# Side-chain replacements in a minibinder against the flavin reductase RutF

The target was RutF, an NADH-FMN oxidoreductase of the flavin reductase (DIM6/NTAB) family from Actinomycetes, possibly a single domain of it: MHTTAPTAPFTAERPHGTDDDALPATGLSAAEFAAAFRRYPGGVAVVTADSALGPVALTVTSIVSVSADPPLFAFSIGHQASTATGIRNANSYVVHFLGSEQLPIAQLCATSGVDRFADRSLWSRLPSGEPYFPSAPVRIVGQRIDQLDTASASLILVLAQGSHVGTETDAGPPLVYHDRGWHELSSQSQLGRR

The starting binder had 90 residues: MKLKTKKEKKKFVKNYLKDLKEQYEETGGKDRAIYEVIEKIKKLKGKEKDLEEIAEDIYDVIEYMNPFEISEQVESEDFKEILIEIIKEL

In silico complex, binder last:
Amino acid sequence: MHTTAPTAPFTAERPHGTDDDALPATGLSAAEFAAAFRRYPGGVAVVTADSALGPVALTVTSIVSVSADPPLFAFSIGHQASTATGIRNANSYVVHFLGSEQLPIAQLCATSGVDRFADRSLWSRLPSGEPYFPSAPVRIVGQRIDQLDTASASLILVLAQGSHVGTETDAGPPLVYHDRGWHELSSQSQLGRR
Amino acid sequence: MKLKTKKEKKKFVKNYLKDLKEQYEETGGKDRAIYEVIEKIKKLKGKEKDLEEIAEDIYDVIEYMNPFEISEQVESEDFKEILIEIIKEL
């Protein structure tokens, strides 16, 4: 299970959970797994895509670099997320790495029951059609090339096709999620500075 | 955006639990994370000694399944308190 949990590998004994469970008996419980990943800080990102019902967006901390050549990254999305179907069915995505000045966008794209695209001043479309948030300092557009589905989550592999890398001055420091809280990396958090 | 009143938060939590139960029934109880949440809710109802620890475990799984979406409406401490209240209302 590798959803966008804010937060997370040697294992504890798995509690006995179910007689009907298709999962291996030796795995961590969901509570054990979630507790561990709560302690793992994640860079905050937003994934956007176009769906049959219009643009969708989702805040995640699951972006992982896979390789530079070919230029691949992946992310996971839990099937419980309100926009999961739209993201899972899209063929291309924009991934946004957020600075602290984009916390409102991270919170917006994490809020269920609202139109995340109601404010037209926040977002635009690429020439290829994908919705995106121009204020994000780093954006990567790419095409899905593979998808691994589990019962509760999907892992999506993306070929990166284009990027924008802006200055951190205008975006603030990197936005991080850890232990149920939003944080930023600042000069005060830097260790071993040179 | 955080809900402001306890009434709104309680309605949100009740709706979430209803949706979770429906998903549990739709999957025939085979989604392990949902199964674990349902079983832990039963322990809250049974008046276990470790109510706060059980509620903490429940919230961890729920937040993992729905990253940010729950916590951006109801913070973890309020969610756990309201969950216990809802389960004990009988």
């Amino acid at each position: 299970m590798h959803t966008t949990a804010p937060t997370a590998p040697f294992t504890a004994e798995r509690p006995h959970g179910t007689d009907d469970d298709a999962l291996p008996a030796t795995g961590l419980s969901a509570a054990e797994f979630a507790a561990a990943f709560r302690r793992y800080p994640g860079g905050v990102a937003v994934v956007t895509a176009d769906s049959a019902l219009g643009p969708v967006a989702l805040t995640v901390t699951s972006i992982v670099s896979v390789s530079a050549d070919p230029p691949l990254f992946a992310f996971s999305i839990g099937h419980q997320a309100s926009t999961a179907t739209g993201i899972r069915n899209a063929n291309s995505y924009v991934v946004h790495f957020l600075g602290s000045e984009q916390l409102p966008i991270a919170q917006l794209c994490a809020t269920s029951g609202v139109d995340r695209f109601a404010d037209r001043s926040l977002w635009s479309r690429l020439p290829s059609g994908e919705p995106y948030f121009p204020s994000a300092p780093v954006r990567i557009v790419g095409q899905r090339i593979d998808q691994l589905d589990t019962a509760s989550a999907s892992l999506i592999l993306v070929l990166a096709q284009g990027s924008h890398v802006g200055t951190e001055t205008d975006a603030g420091p990197p936005l991080v999620y850890h232990d149920r809280g939003w944080h930023e990396l600042s000069s005060q958090s830097q260790l071993g500075r040179r | 955006m955080k809900l402001k009143t306890k009434k709104e938060k309680k309605k949100f939590v009740k709706n979430y639990l209803k949706d979770l139960k429906e998903q549990y029934e739709e999957t025939g109880g085979k989604d392990r994370a949902i199964y674990e949440v349902i079983e832990k809710i039963k322990k809250l109802k049974g008046k276990e000694k470790d109510l706060e620890e059980i509620a903490e475990d429940i919230y961890d799984v729920i937040e993992y399944m729905n990253p940010f979406e729950i916590s951006e409406q109801v913070e973890s401490e309020d969610f756990k308190e309201i969950l216990i209240e809802i389960i004990k209302e009988l």

All structures and effects described here come from prediction rather than measurement and may not reflect real binding.

The site centred on a target helix carrying Ala30, Ala31, Phe33, Ala34 and Arg38. Binder helix 3 lay against it, with Glu56 and Asp60 forming salt bridges to target Arg38 and Arg180. The following binder loop and helix 4 reached target Gln80, Gln107, Ala110, Tyr177 and Trp182. Each variant was compared with the parent sequence, meaning the best design up to that point.

## Arg32Asn + Glu69Phe

Arg32, in binder helix 2, grazed target residues 27 to 29. Glu69, in helix 4, hydrogen-bonded to target Ser82 and the Ala110 backbone and formed a salt bridge with Arg116. The predicted grip of this variant loosened, and the parent was retained. The binder shifted, Asn32 made no stable contact, and Phe69 rested against target Ser112. Phenylalanine may have suited these polar surroundings poorly, but the two replacements were not separated.

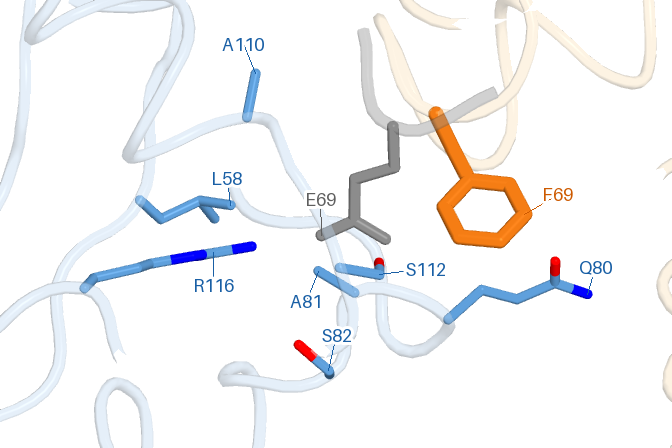
Glu69Phe near target Ser82, Ala110, Ser112 and Arg116, with the old side chain in gray, the new one in orange and target residues in blue. Here and below, any dashes link polar atoms that lie close in one sampled model; some don't hold up in repeat predictions, and the text doesn't count them.

## Tyr64Leu

Tyr64, in binder helix 3, packed against target Phe33 and Ala34. After Tyr64Leu, the predicted affinity was lower, and the replacement was dropped. The model could not place the binder reliably. Leucine is hydrophobic but shorter and lacks a flat ring, so it probably covered this patch less well.

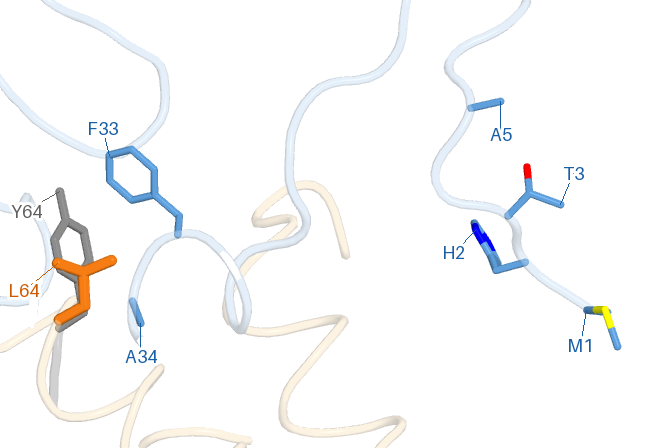
Tyr64Leu with target Phe33, Ala34 and residues near the target's N-terminus.

## Asp19Glu + Gln23Tyr

In binder helix 1, Asp19 had no stable target contact, while Gln23 hydrogen-bonded to target Gln80. Predicted affinity increased relative to the parent sequence, and both replacements were carried forward. Glu19 remained free, and Tyr23 packed against Gln80. Binder Glu69 also exchanged target Ser82 and Arg116 for Ser112. The broad ring on Gln80 was a plausible source of the gain, although neither replacement was tested alone.

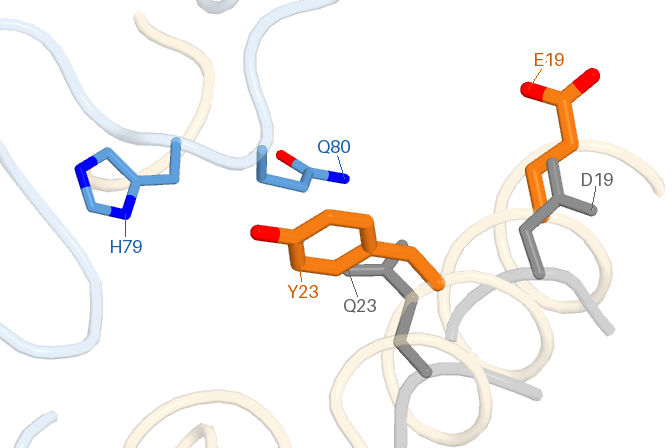
Gln23Tyr and Asp19Glu, with target His79 and Gln80.

## Glu72Met

Glu72, in binder helix 4, packed against and hydrogen-bonded to target Gln107 and Trp182. The grip of the Glu72Met variant was predicted to tighten, and it became the parent sequence. Met72 lay against target Gln107 and Ala110. A flexible, uncharged side chain may have been easier to bury there than a carboxylate. The binder also moved, bringing its Lys30 to target Asp21 and its Tyr64 to target Phe37, so the benefit need not have been purely local.

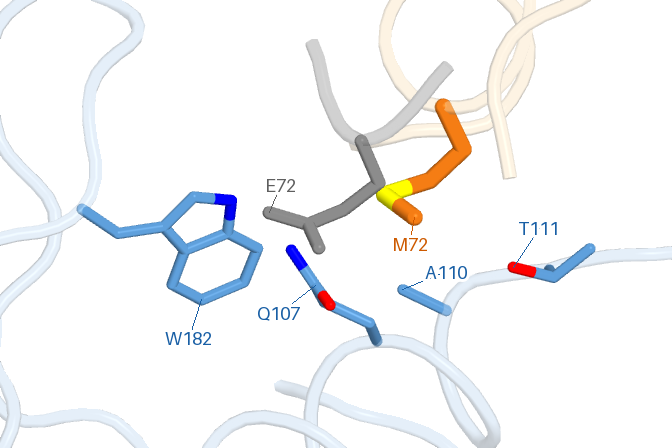
Glu72Met with target Gln107, Ala110, Thr111 and Trp182.

## Arg32Pro + Glu69Lys

Binder Arg32 now lay against target Leu23 and Pro24, hydrogen-bonding to the backbone of the latter, and binder Glu69 hydrogen-bonded to target Ser112. After Arg32Pro + Glu69Lys, the computed affinity was higher, and this variant became the parent. Pro32 had no stable contact, Lys69 only brushed Ser112, and the recently gained contacts with target Asp21 and Phe37 disappeared. The contacts did not explain the gain. Proline may have stiffened the start of helix 2, but its effect was not isolated.

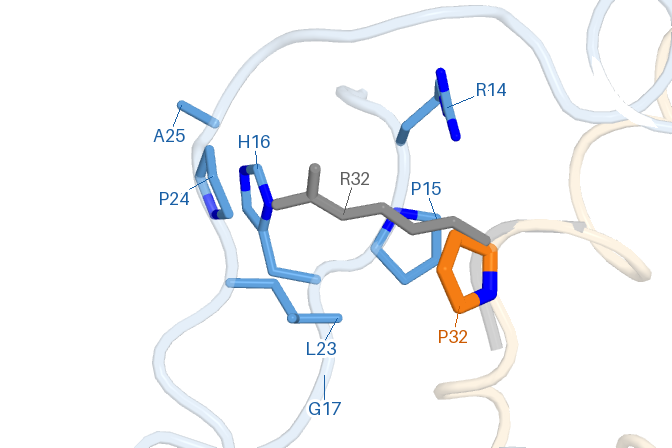
Arg32Pro with target residues including Arg14, Leu23 and Pro24.

## Asn66Pro + Ser76Lys

Asn66, in the binder loop after helix 3, lay against target Gln80, and Ser76, in helix 5, against target Arg180. Predicted affinity decreased sharply, and the parent was kept. No reliable binding mode emerged. Proline may have distorted the loop, or lysine may have been repelled by Arg180, which already had binder Lys80 nearby.

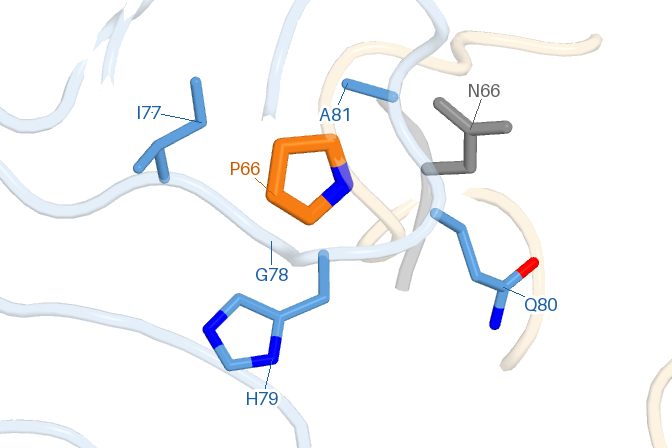
Asn66Pro, overlaid on the parent's pose, with target residues Ile77 to Ala81.

## Tyr23Asn + Phe68Gly

Binder Tyr23 covered target Gln80, while Phe68, in the loop before helix 4, sat among target Thr59, Ala110, Tyr177 and Trp182. The modelled grip loosened greatly, and the variant was discarded. Asn23 hydrogen-bonded to the Gln80 backbone, Gly68 scarcely reached Ala110 and Trp182, and the binder shifted. Lost ring packing was a likely cause, though this pair alone could not show which ring mattered.

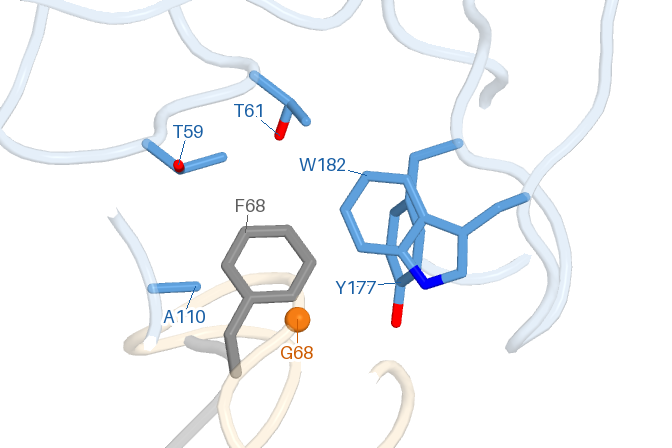
Phe68Gly with target Thr59, Thr61, Ala110, Tyr177 and Trp182.

## Thr27Asn + Glu63Asp

Neither Thr27, in binder helix 1, nor Glu63, in helix 3, made a lasting target contact. After these replacements, the predicted affinity was about the same, and the parent stood. The new residues were equally uninvolved, as might be expected for mild polar exchanges outside the contact surface.

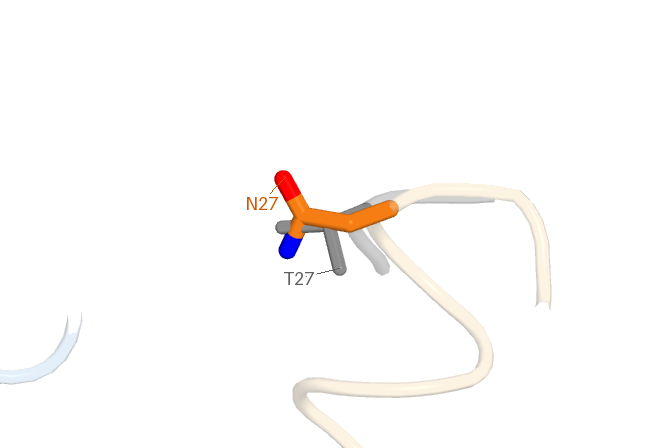
Thr27Asn, with no target residue close enough to be drawn.

## Phe68Gly

Binder Phe68, which packed against target Thr59, Ala110, Tyr177 and Trp182, was next replaced alone. Predicted affinity was roughly maintained, and the parent was not displaced. Gly68 made only glancing contact with Ala110 and Trp182. The binder moved, losing its Glu56 salt bridge to target Arg38, while binder Met1 reached target Leu103 and Gln107 and binder Glu19 hydrogen-bonded to target Ser112. These new contacts may have offset the missing ring. The result pointed to Tyr23Asn as the costly member of the earlier pair.

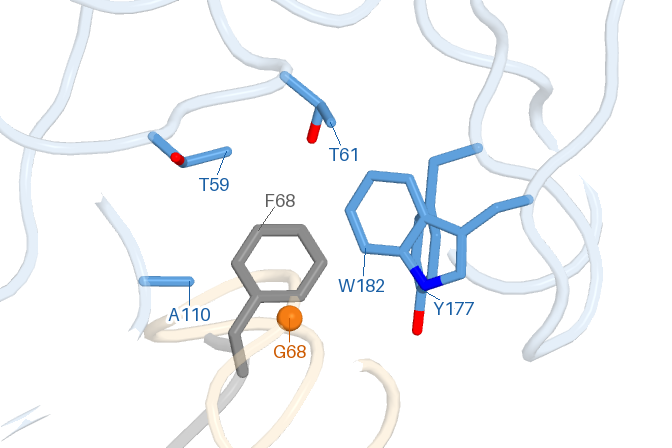
Phe68Gly with target Thr59, Ala110, Tyr177 and Trp182.

## Val61Ile

Val61, in binder helix 3, packed against target Ala30 and Ala31. The predicted grip of the Val61Ile variant neither tightened nor loosened appreciably, so valine was kept. Ile61 touched the same alanines, suggesting that an extra methyl group fitted but added little.

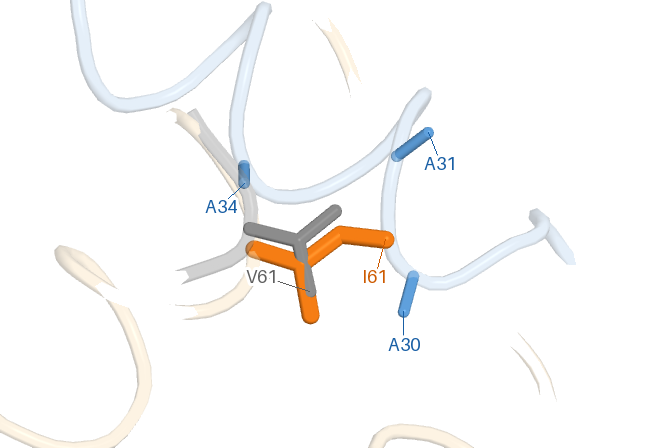
Val61Ile with target Ala30, Ala31 and Ala34.

## Asn66Arg + Phe68Tyr

In the binder loop, Asn66 touched target Gln80, and Phe68 lay among target Thr59, Ala110, Tyr177 and Trp182. After Asn66Arg + Phe68Tyr, the predicted affinity was much lower, and neither was adopted. Both new residues kept the old partners. Hydrogen bonds were even added, from binder Arg66 to target Ser112 and from binder Glu63 to target Tyr177. The contacts therefore did not account for the loss. Burial of the tyrosine hydroxyl or the arginine charge was a possible cost.

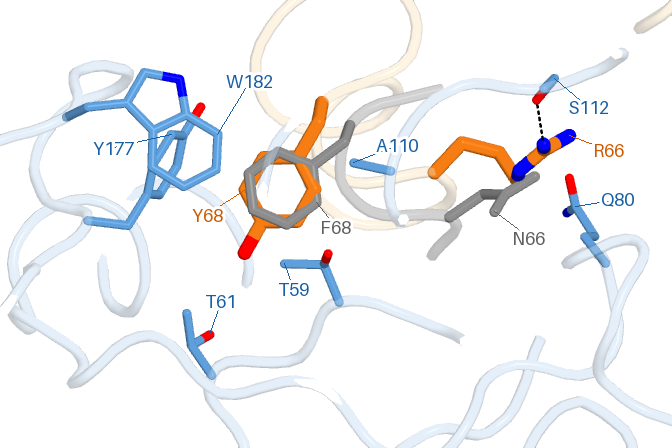
Phe68Tyr and Asn66Arg with target Thr59, Gln80, Ala110, Ser112, Tyr177 and Trp182.

## Tyr23Asn

Binder Tyr23, whose ring lay on target Gln80, was replaced alone. Predicted affinity decreased steeply relative to the parent sequence, which was retained. Asn23 hydrogen-bonded to Gln80, and binder Asn66 gained a hydrogen bond to that residue's backbone. These bonds apparently could not substitute for aromatic packing, and this replacement was enough to explain the loss seen with Tyr23Asn + Phe68Gly.

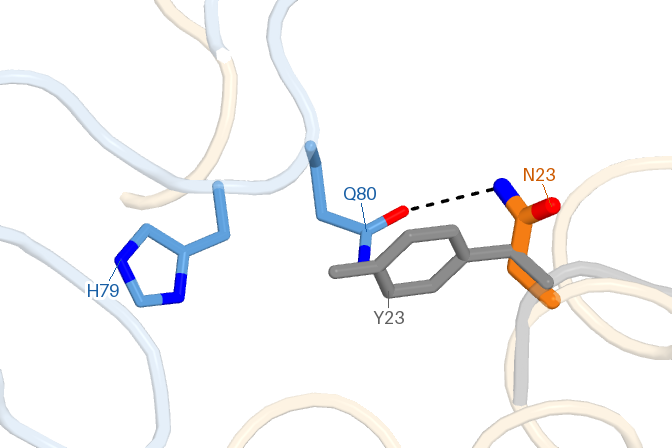
Tyr23Asn with target His79 and Gln80.

## Tyr23Thr + Met72Ser

Binder Tyr23 packed against target Gln80, and binder Met72 against target Gln107 and Ala110. The grip of this variant was predicted to loosen greatly, and it was set aside. Thr23 hardly reached Gln80, and Ser72 touched target Thr111 in place of the methionine's partners. Both side chains were probably too short to preserve the packing, though their separate costs were unknown.

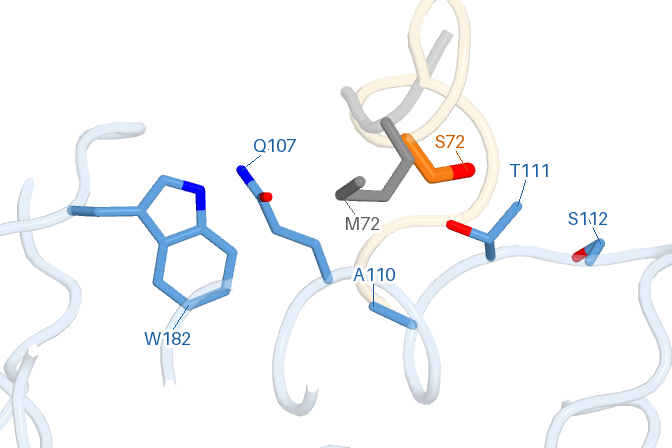
Met72Ser with target Gln107, Ala110, Thr111, Ser112 and Trp182.

## Phe68Leu

The ring of binder Phe68 contacted target Thr59, Ala110, Tyr177 and Trp182. After Phe68Leu, the computed affinity was much lower, and phenylalanine was retained. Leu68 met the same residues, but the binder shifted and its Asn66 left target Gln80. Since glycine had been tolerated, lost bulk alone could not explain this. Leucine may have fitted imperfectly without allowing the compensating contacts seen with glycine.

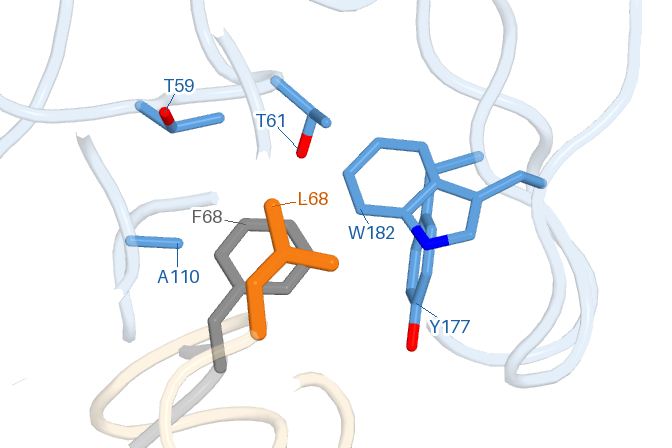
Phe68Leu with target Thr59, Thr61, Ala110, Tyr177 and Trp182.

## Lys30Gln + Val61Trp

Lys30, in a binder loop, had no persistent target contact, whereas binder Val61 sat against target Ala30 and Ala31. Predicted affinity decreased sharply, and the parent stood. The model found no dependable arrangement of the complex. Tryptophan was the likelier cause, being probably too large for a close helix contact that accepted valine and isoleucine, but it was not tested alone.

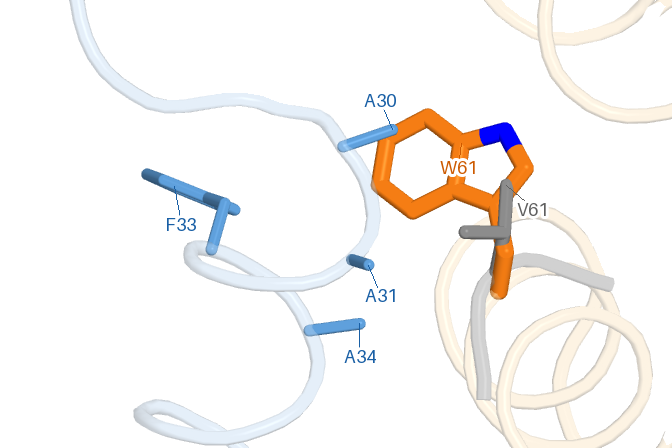
Val61Trp with target Ala30, Ala31, Phe33 and Ala34.

## Glu36Gln + Glu56Lys

Glu36, in binder helix 2, lay against target Ser29 and Ala30 and hydrogen-bonded to the backbone of Ala30 and Ala31. Binder Glu56 formed salt bridges with target Arg38 and Arg180. The modelled grip loosened greatly, and the variant was rejected. The binder's position became uncertain. Lys56 would have faced like charges, and Gln36 lacked the negative charge that suits backbone amides at the start of a helix. Either could have contributed.

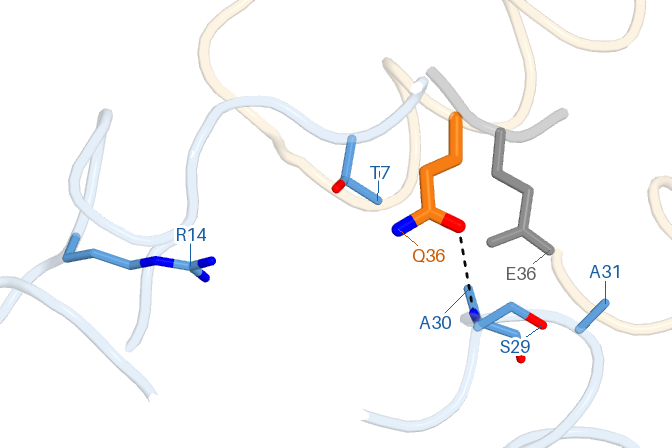
Glu36Gln with target Arg14, Ser29, Ala30 and Ala31.

## Tyr23Glu + Met72Asp

Binder Tyr23 rested on target Gln80, and binder Met72 on target Gln107 and Ala110. After Tyr23Glu + Met72Asp, the predicted affinity was much lower, and the parent was kept. No well-defined complex was obtained. Carboxylates at both positions probably gave up packing and were costly to bury against uncharged partners.

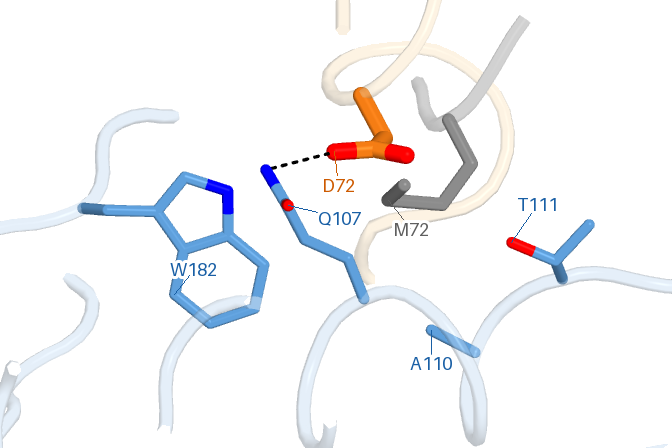
Met72Asp with target Gln107, Ala110, Thr111 and Trp182.

## The resulting design and the target's preferences

The best design carried Asp19Glu + Gln23Tyr + Arg32Pro + Glu69Lys + Glu72Met. Its interface was modelled with confidence, and its predicted binding was far better than that of the starting design.

Its sequence was: MKLKTKKEKKKFVKNYLKELKEYYEETGGKDPAIYEVIEKIKKLKGKEKDLEEIAEDIYDVIEYMNPFKISMQVESEDFKEILIEIIKEL

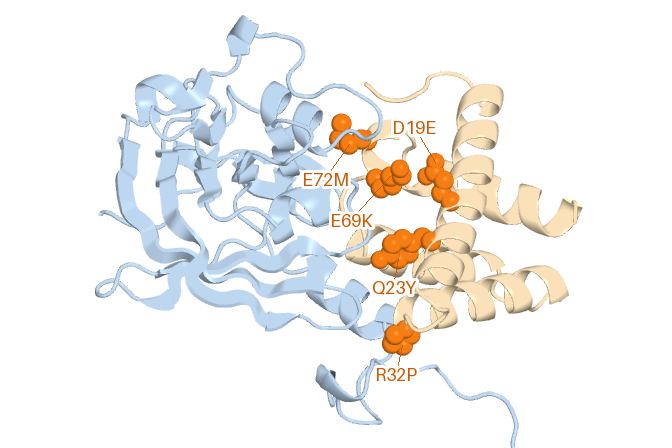
The whole final complex, with the target in pale blue, the binder in pale orange and side chains that differ from the start as orange spheres.

The predictions favored an aromatic ring at binder position 23 against target Gln80, and methionine at 72 against target Gln107 and Ala110. Along the target helix, they favored tyrosine over leucine at binder position 64, facing Phe33 and Ala34, and valine or isoleucine at 61, facing Ala30 and Ala31. Phenylalanine was not bettered at binder position 68, beside target Tyr177 and Trp182, although glycine was tolerated in a shifted pose. Acidic binder residues completed the interface: Glu36 at the start of the target helix, and Glu56 and Asp60 against target Arg38 and Arg180. Binder Pro32 and Lys69 helped as a pair despite making little contact.

The predictions disfavored a small polar residue at binder position 23 and leucine at 68. On the weaker evidence of paired replacements, they also argued against short polar or acidic residues at 72, a bulky ring at 61, proline or arginine at 66, and added positive charge facing target Arg38 and Arg180.